The target was a periplasmic binding protein from Porphyromonas sp. CAG:1061, or possibly one domain of it.

Target sequence: MFAEILDQREKGIAGFQQIVHNYQEALAIAANVPEEERPRVMLNTPFNDVWVLPAKQSVTASLIRDAGAIPETGEKEAGDVSHIGMEEALEKLSKADYWIGLGMATSYKELPEVLRTHAKEIRPIQLDHLYNNNAIISEAGGTAYYQEGIVRPDLILKDLIEIFHPELQEHTLYFYRHIAVE

Starting 65-residue minibinder: SEEIKYNYQMFVIIQIAKNFPDDMSDDEFEKKAYEILDKFEDLSDEIKKEIVDELLEAYRKEKNQ

Here is the predicted structure of the unmutated complex.
């Protein structure tokens, strides 16, 4: 319920400067990850057979880079997302190490069937590296990521560092959950 | 709309954390926030003002604590 989310927020409510300092601290954790150890991260799922990829200077891309990883982005430097088709998206998935931003999926079977039939060609599925930002869902169907997360980029960054480089910190995932491949 | 505003607010917070000093005046903070947002062609001046005003309010409250 909303009250349970509020309890966590009361303990985690931080002022603006505290959020900035926390982000800088987390950024320093991943700052020295060598280029060759930075995993490739594919994003999103299709809507009407079209995939949306963020701009290079987007929030999502910035968070992934700051977490010591390489986001799959569109060609645009800033502004709106790019749209790619299923074939290009599957090619990117064949080379990715992680796949995040899985929409409303809370389990592997909730991914689009067409993608699950390509499981052998989707590297993050073969690696069991699927995560979604819906670890906390209210009874109304909202996620803490899009509510509390809008003021907590520091916590998002710590989640992503834990996902991509679990050896660098001791952090319990807050916004993200693992979607186990079955 | 609200999701769009959230994304840009978070982006400004991240850019400030990475690139600017902790001790900016309110005017410096406001100027830097607009400079960050001016890179985006899809933001109206009205939406930029809403974003900056909310961030500046949060920034000011920290200085009184």
């Amino acid at each position: 319920m909303f009250a349970e989310i509020l309890d966590q927020r009361e303990k985690g409510i931080a002022g603006f400067q505290q959020i900035v300092h926390n982000y800088q601290e987390a950024l320093a954790i991943a700052a020295n990850v060598p280029e060759e150890e930075r995993p490739r991260v594919m994003l999103n799922t299709p809507f009407n057979d079209v995939w949306v990829l963020p701009a290079k200077q987007s929030v999502t891309a910035s968070l992934i880079r700051d977490a010591g990883a390489i986001p799959e982005t569109g060609e645009k430097e800033a502004g709106d997302v790019s749209h790619i088709g299923m074939e290009e998206a599957l090619e990117k998935l064949s080379k990715a190490d992680y796949w995040i931003g899985l929409g409303m999926a809370t389990s592997y079977k909730e991914l689009p069937e067409v993608l699950r039939t390509h499981a052998k060609e989707i590297r993050p599925i073969q690696l069991d590296h699927l995560y979604n930002n819906n670890a906390i869902i209210s009874e109304a169907g909202g996620t803490a990521y899009y509510q509390e997360g809008i003021v907590r980029p520091d916590l998002i960054l710590k989640d992503l560092i834990e996902i991509f480089h679990p050896e660098l910190q001791e952090h319990t995932l807050y916004f993200y959950r693992h979607i186990a491949v079955e | 709309s609200e999701e769009i505003k959230y994304n840009y607010q978070m982006f400004v917070i991240i850019q400030i954390a990475k690139n600017f000093p902790d001790d900016m005046s309110d005017d410096e903070f406001e100027k830097k926030a607009y400079e960050i947002l001016d890179k985006f062609e899809d933001l109206s001046d009205e939406i930029k003002k809403e974003i900056v005003d909310e961030l500046l309010e949060a920034y000011r409250k920290e200085k009184n604590q």

The site was largely helical and hydrophobic, including target F16, Y23, V59, L63 and P153 alongside acidic D66. The binder's first helix supplied most contacts, and its other two helices met target F16. All structures were model-generated, and their effects on binding were computed rather than measured. Each trial modified the baseline, meaning the best design so far, and substitutions were carried forward only where stated.

## Trial 1

I13->F and A58->V enlarged two binder residues that touched target F16. Predicted binding worsened. No reliable pose emerged, so crowding around F16 was only a possible explanation.

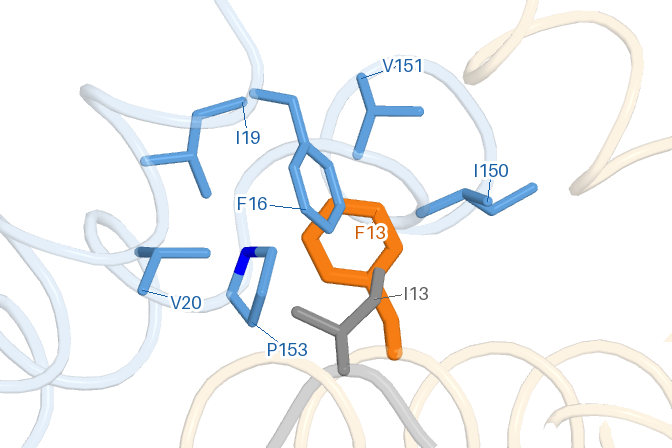
I13->F near target F16, V20 and P153, with the old side chain gray, the new one orange and target residues blue. Each close-up shows one of several predicted models, with close polar atoms joined by dashes; the text goes by what most predictions agree on, which may be fewer bonds.

## Trial 2

Q9->K changed a first-helix residue with no consistent contact, while F11->Y changed one lying against target Q57, S58 and V59. The variant's modelled engagement intensified, and it became the baseline. K9 reached target V151, and Y11 kept S58 and V59. Binder Y6 and M10 also gained V151, suggesting a better-seated helix, though neither substitution was tested alone.

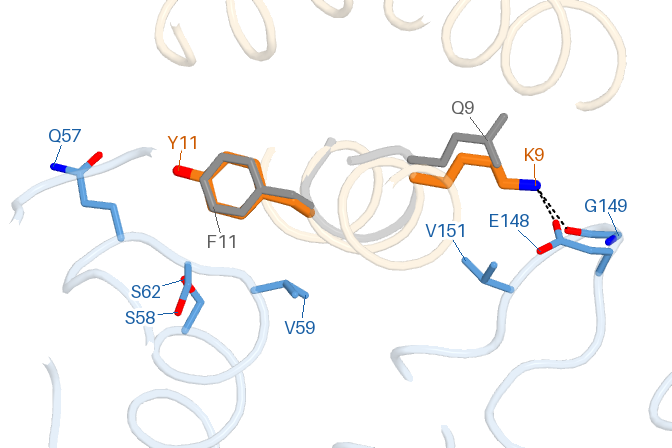
F11->Y and Q9->K with target Q57, S58, V59 and V151.

## Trial 3

Y6->N, D42->H and E62->S came together. Binder Y6 had touched target Y145, Y146 and V151, loop residue D42 had met target G79 near D80, and third-helix E62 had contacted target G15 through Q17. The predicted interaction benefited, and all three were carried forward. N6 kept V151, H42 kept G79, and binder S62 still hydrogen-bonded to the Q17 backbone. Removing the repulsion between D42 and target D80 may have contributed.

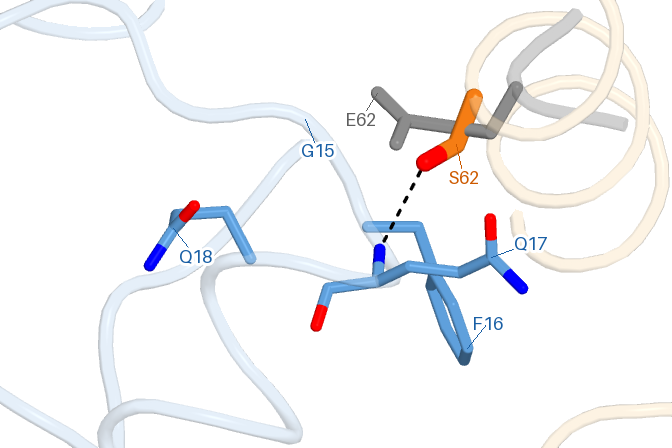
E62->S beside target G15, F16 and Q17.

## Trial 4

N6->D altered a contact with target V151, and S62->T altered one with target F16 and Q17. Computed binding worsened sharply. The pose shifted, D6 moved to target I150, and T62 lost the Q17 hydrogen bond. Either the new charge or the extra methyl could have unsettled the fit.

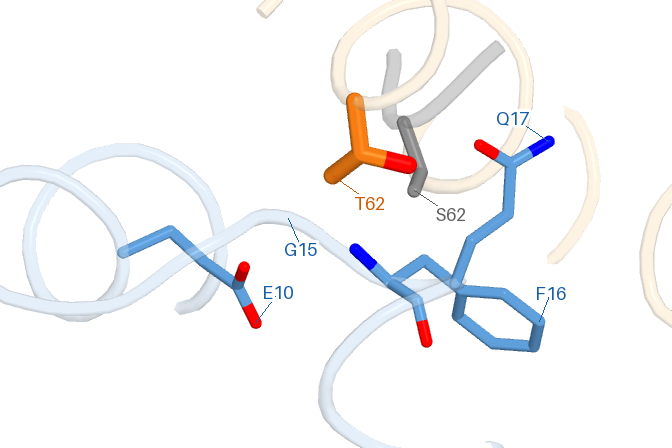
S62->T beside target G15, F16 and Q17.

## Trial 5

K9->D replaced a lysine hydrogen-bonded to the backbone of target G149, while A58->I enlarged a third-helix contact with target F16. Predicted engagement faded greatly, and the variant could not be placed confidently. Aspartate cannot donate lysine's hydrogen bond, and branched isoleucine may have fitted poorly.

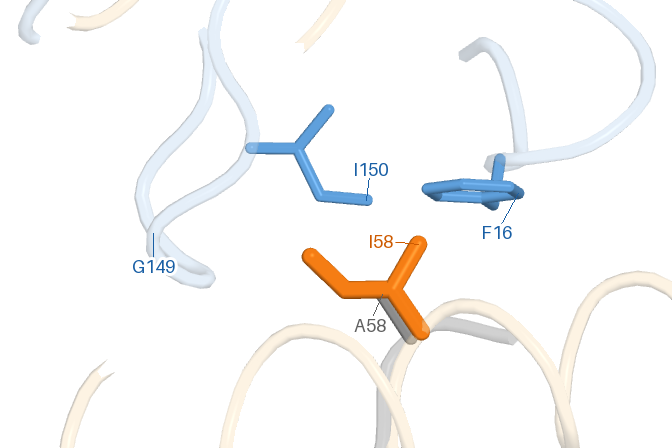
A58->I laid onto the earlier design's pose, with target F16, G149 and I150.

## Trial 6

D22->Q changed a loop residue whose backbone hydrogen-bonded to target Q17, and K61->R changed one without a lasting contact. The modelled interaction suffered. Q22 kept its bond, touched target V20 and hydrogen-bonded to target Q24, while R61 stayed unengaged. Binder N6 and M10 slid from target V151 to I150, which perhaps outweighed those gains.

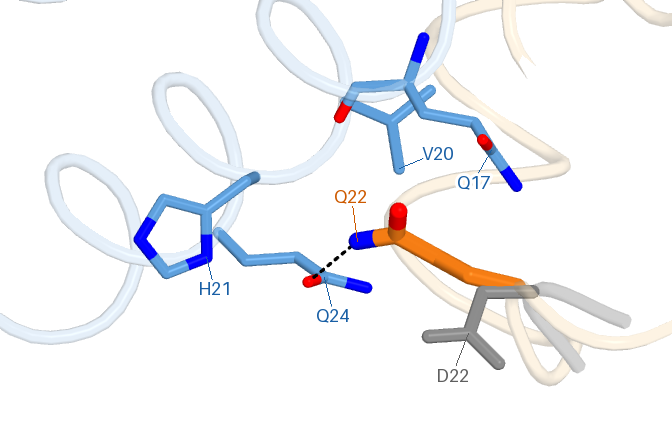
D22->Q with target Q17, V20 and Q24.

## Trial 7

A17->I enlarged a first-helix residue against target Y23 and Q24, and S62->D replaced the serine bonded to target Q17. Binding was predicted to be much worse. I17 added target V20 and D62 bonded to the target F16 backbone instead, but the pose shifted and binder M10 lost target V151 and P153. The bulkier isoleucine may have displaced the helix.

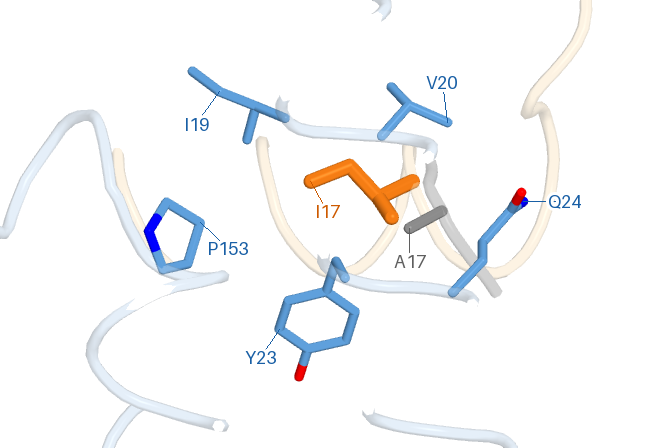
A17->I among target V20, Y23 and Q24.

## Trial 8

N6->W and N7->I put hydrophobic side chains where asparagines had touched target V151 and V59, respectively. Expected engagement fell steeply. W6 kept V151, but I7 only grazed V59, hinting that asparagine fitted position 7 better.

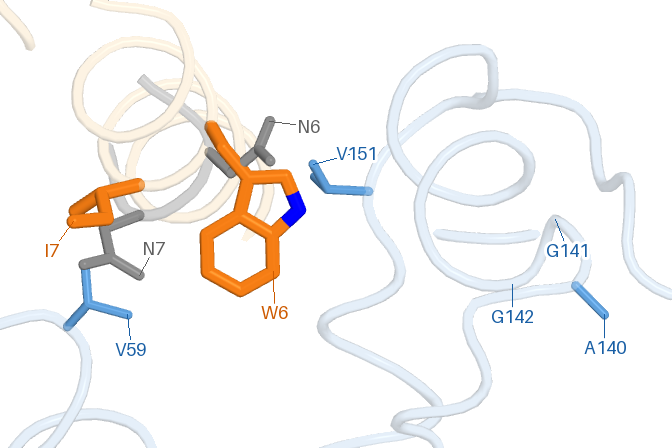
N6->W and N7->I with target V59, G141 and V151.

## Trial 9

M10->P accompanied Q15->N and K39->Q. Binder M10 had nestled among target V59, V151, P153 and I156, whereas the other two made only glancing contacts. The computed interaction suffered. In a shifted pose, P10 reached only target V59 and I150, and N15 and Q39 had no consistent partners. Proline probably underfilled the pocket and strained the helix.

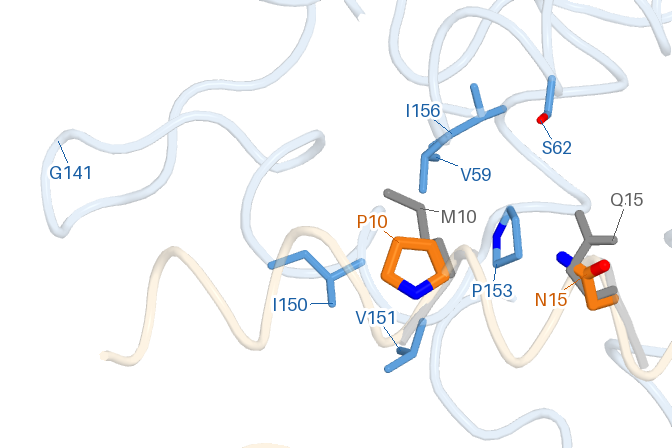
M10->P and Q15->N with target V59, S62, P153 and I156.

## Trial 10

N7->A trimmed a contact with target V59, and K63->S shortened a residue that brushed target Q17. Predicted binding worsened greatly. S63 gained a hydrogen bond to Q17, but A7 scarcely reached V59, and binder N6 and M10 traded target V151 for I150. As in trial 8, losing N7 may have been costly.

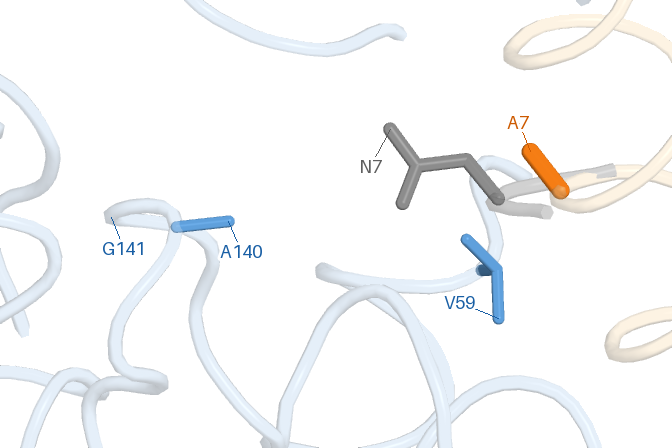
N7->A near target V59, A140 and G141.

## Trial 11

N6->D and I16->E introduced acids where the binder had touched target V151 and skimmed target F16, respectively. Modelled engagement faded severely. Binder D6 and M10 moved to target I150, and E16 found no stable partner. Carboxylates are costly to dehydrate and probably suited these nonpolar surfaces poorly.

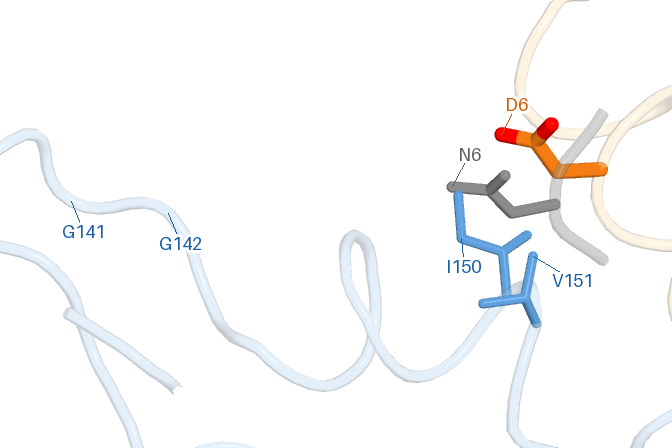
N6->D near target I150 and V151.

## Trial 12

N6->F and A58->F placed rings at positions touching target V151 and F16, respectively. The predicted interaction was essentially unaffected, and the baseline stayed. F6 added target Y145 and Y146, and F58 added target G15 and I19. Binder S62 lost its bond to target Q17, possibly offsetting the extra packing.

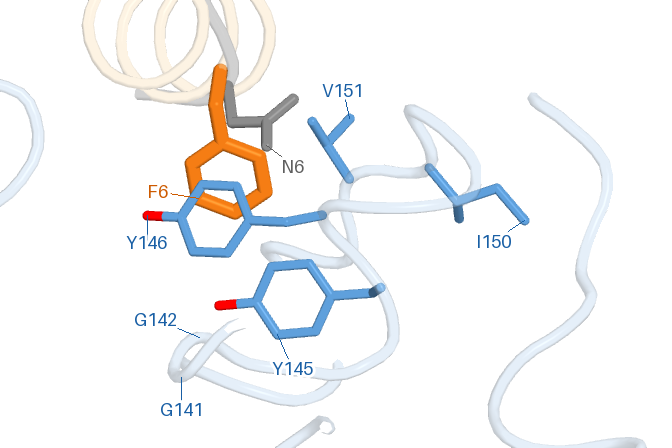
N6->F with target Y145, Y146 and V151.

## Trial 13

M10->H and I14->S made two first-helix residues polar. M10 had contacted target V59, V151, P153 and I156, and I14 had contacted target Y23, L63 and P153. Computed binding became far worse. H10 retained only P153 and I156, and S14 only Y23, so lost hydrophobic packing was the likely cause.

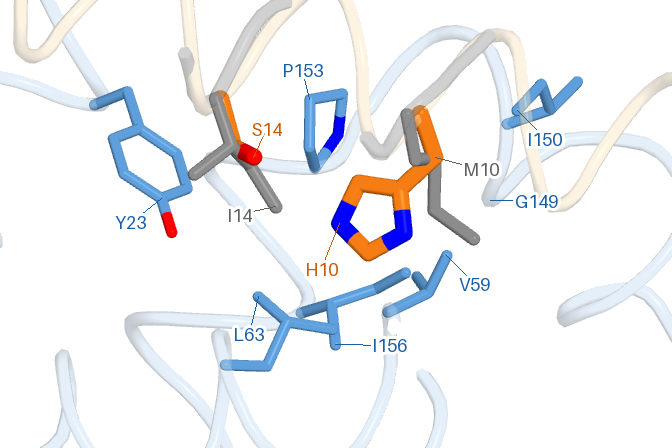
M10->H and I14->S among target Y23, V59, L63 and P153.

## Trial 14

Y11->V shrank the residue on target S58 and V59, while I14->F enlarged the one on target Y23, L63 and P153. Predicted engagement dropped sharply. V11 kept only V59, and F14 exchanged P153 for target V59 and S62. The pose shifted and binder M10 lost target V151 and P153, suggesting that the redistributed bulk fitted poorly.

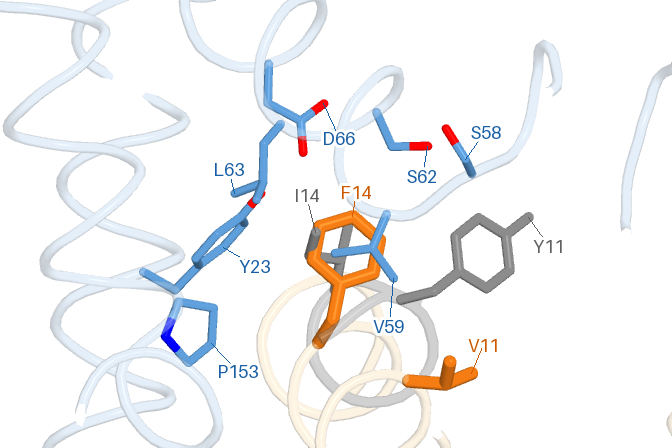
I14->F and Y11->V with target Y23, S58, V59 and L63.

## Trial 15

N6->L, I13->K and A58->L were combined. N6 had touched target V151, I13 target F16 and P153, and A58 also F16. The modelled interaction suffered heavily. L6 moved to target I150, K13 lost P153, and L58 stayed on F16. A charge at position 13 may have been unfavorable in such nonpolar surroundings.

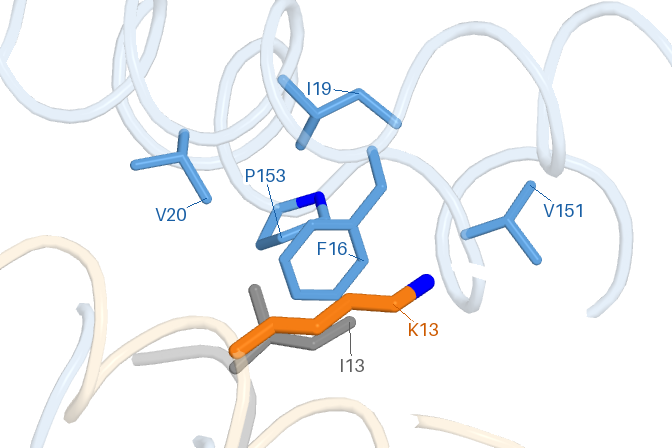
I13->K near target F16, V20 and P153.

## Trial 16

A17->H replaced the alanine against target Y23 and Q24, and H42->S changed the loop contact with target G79. Expected binding worsened greatly, and no dependable pose was found. Together with trial 7, this suggested limited room at position 17.

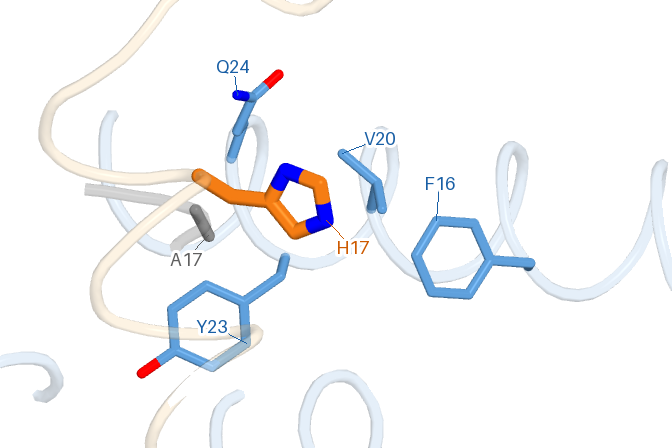
A17->H with target V20, Y23 and Q24.

## Trial 17

Y11->W enlarged the ring on target S58 and V59, while I13->T shrank the residue on target F16 and P153. Predicted engagement intensified, and the variant became the baseline. W11 added target Q57, T13 kept both partners, and binder K18 gained target Y23, although binder H42 left target G79. The broader ring, the smaller threonine or both may have settled the helix more snugly.

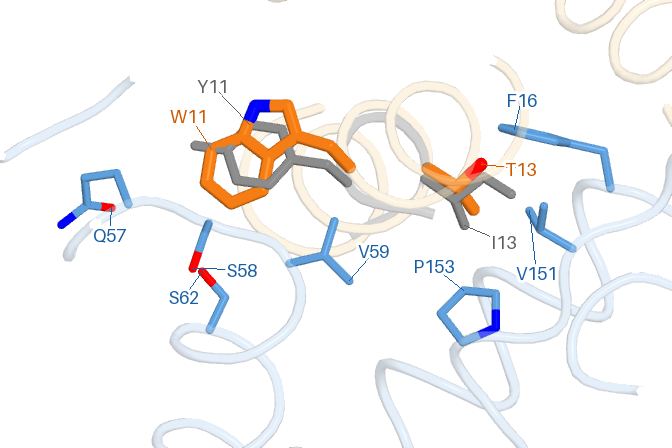
I13->T and Y11->W with target F16, Q57, V59 and P153.

## Trial 18

K18->W replaced a lysine that touched target Y23 and formed a salt bridge with target D66. D22->L changed the loop residue whose backbone bonded to target Q17. The computed interaction suffered greatly. Without a reliable pose, loss of the salt bridge remained only a plausible cause.

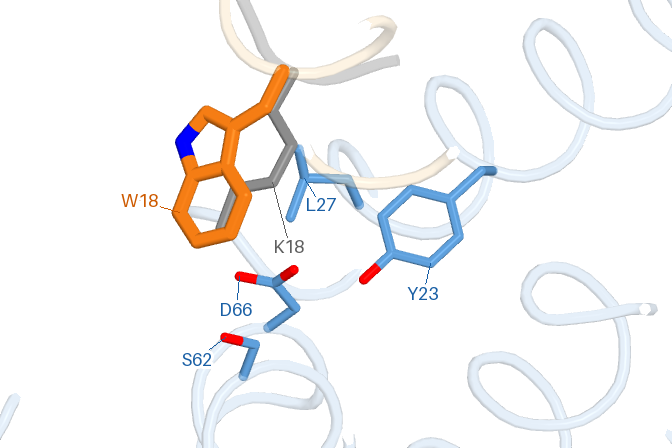
K18->W laid onto the earlier design's pose, with target Y23, L27 and D66.

## Final design and target preferences

The best design came from trial 17 and was predicted to bind far better than the start, with a confidently modelled interface. It carried Y6->N, Q9->K, F11->W, I13->T, D42->H and E62->S.

Final sequence: SEEIKNNYKMWVTIQIAKNFPDDMSDDEFEKKAYEILDKFEHLSDEIKKEIVDELLEAYRKSKNQ

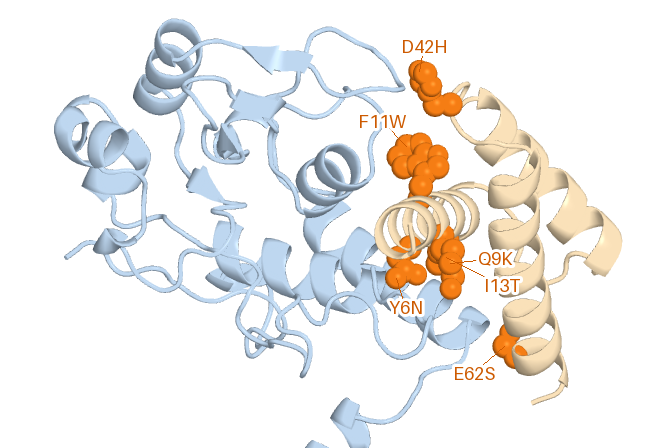
The final complex, with the target pale blue, the binder pale orange and side chains differing from the start as orange spheres.

Because substitutions always came in groups, preferences at single positions remained inferences. The predictions favored a first helix with hydrophobic M10 and I14 around target P153, a broad aromatic at binder position 11 over target Q57 through V59, a modest uncharged residue at 13, and a small one at 17. Around that core, they favored N7 against target V59, K9 bonding to the target G149 backbone, K18 pairing with target D66, and serine at binder position 62 bonding to the target Q17 backbone.

They disfavored acids at binder positions 6, 9 and 16, lysine at 13, proline at 10, polar replacements at 10 and 14, and added bulk at 14 or 17. Variants that drew binder M10 away from target V151 consistently fared worse in the predictions, even when they gained contacts elsewhere.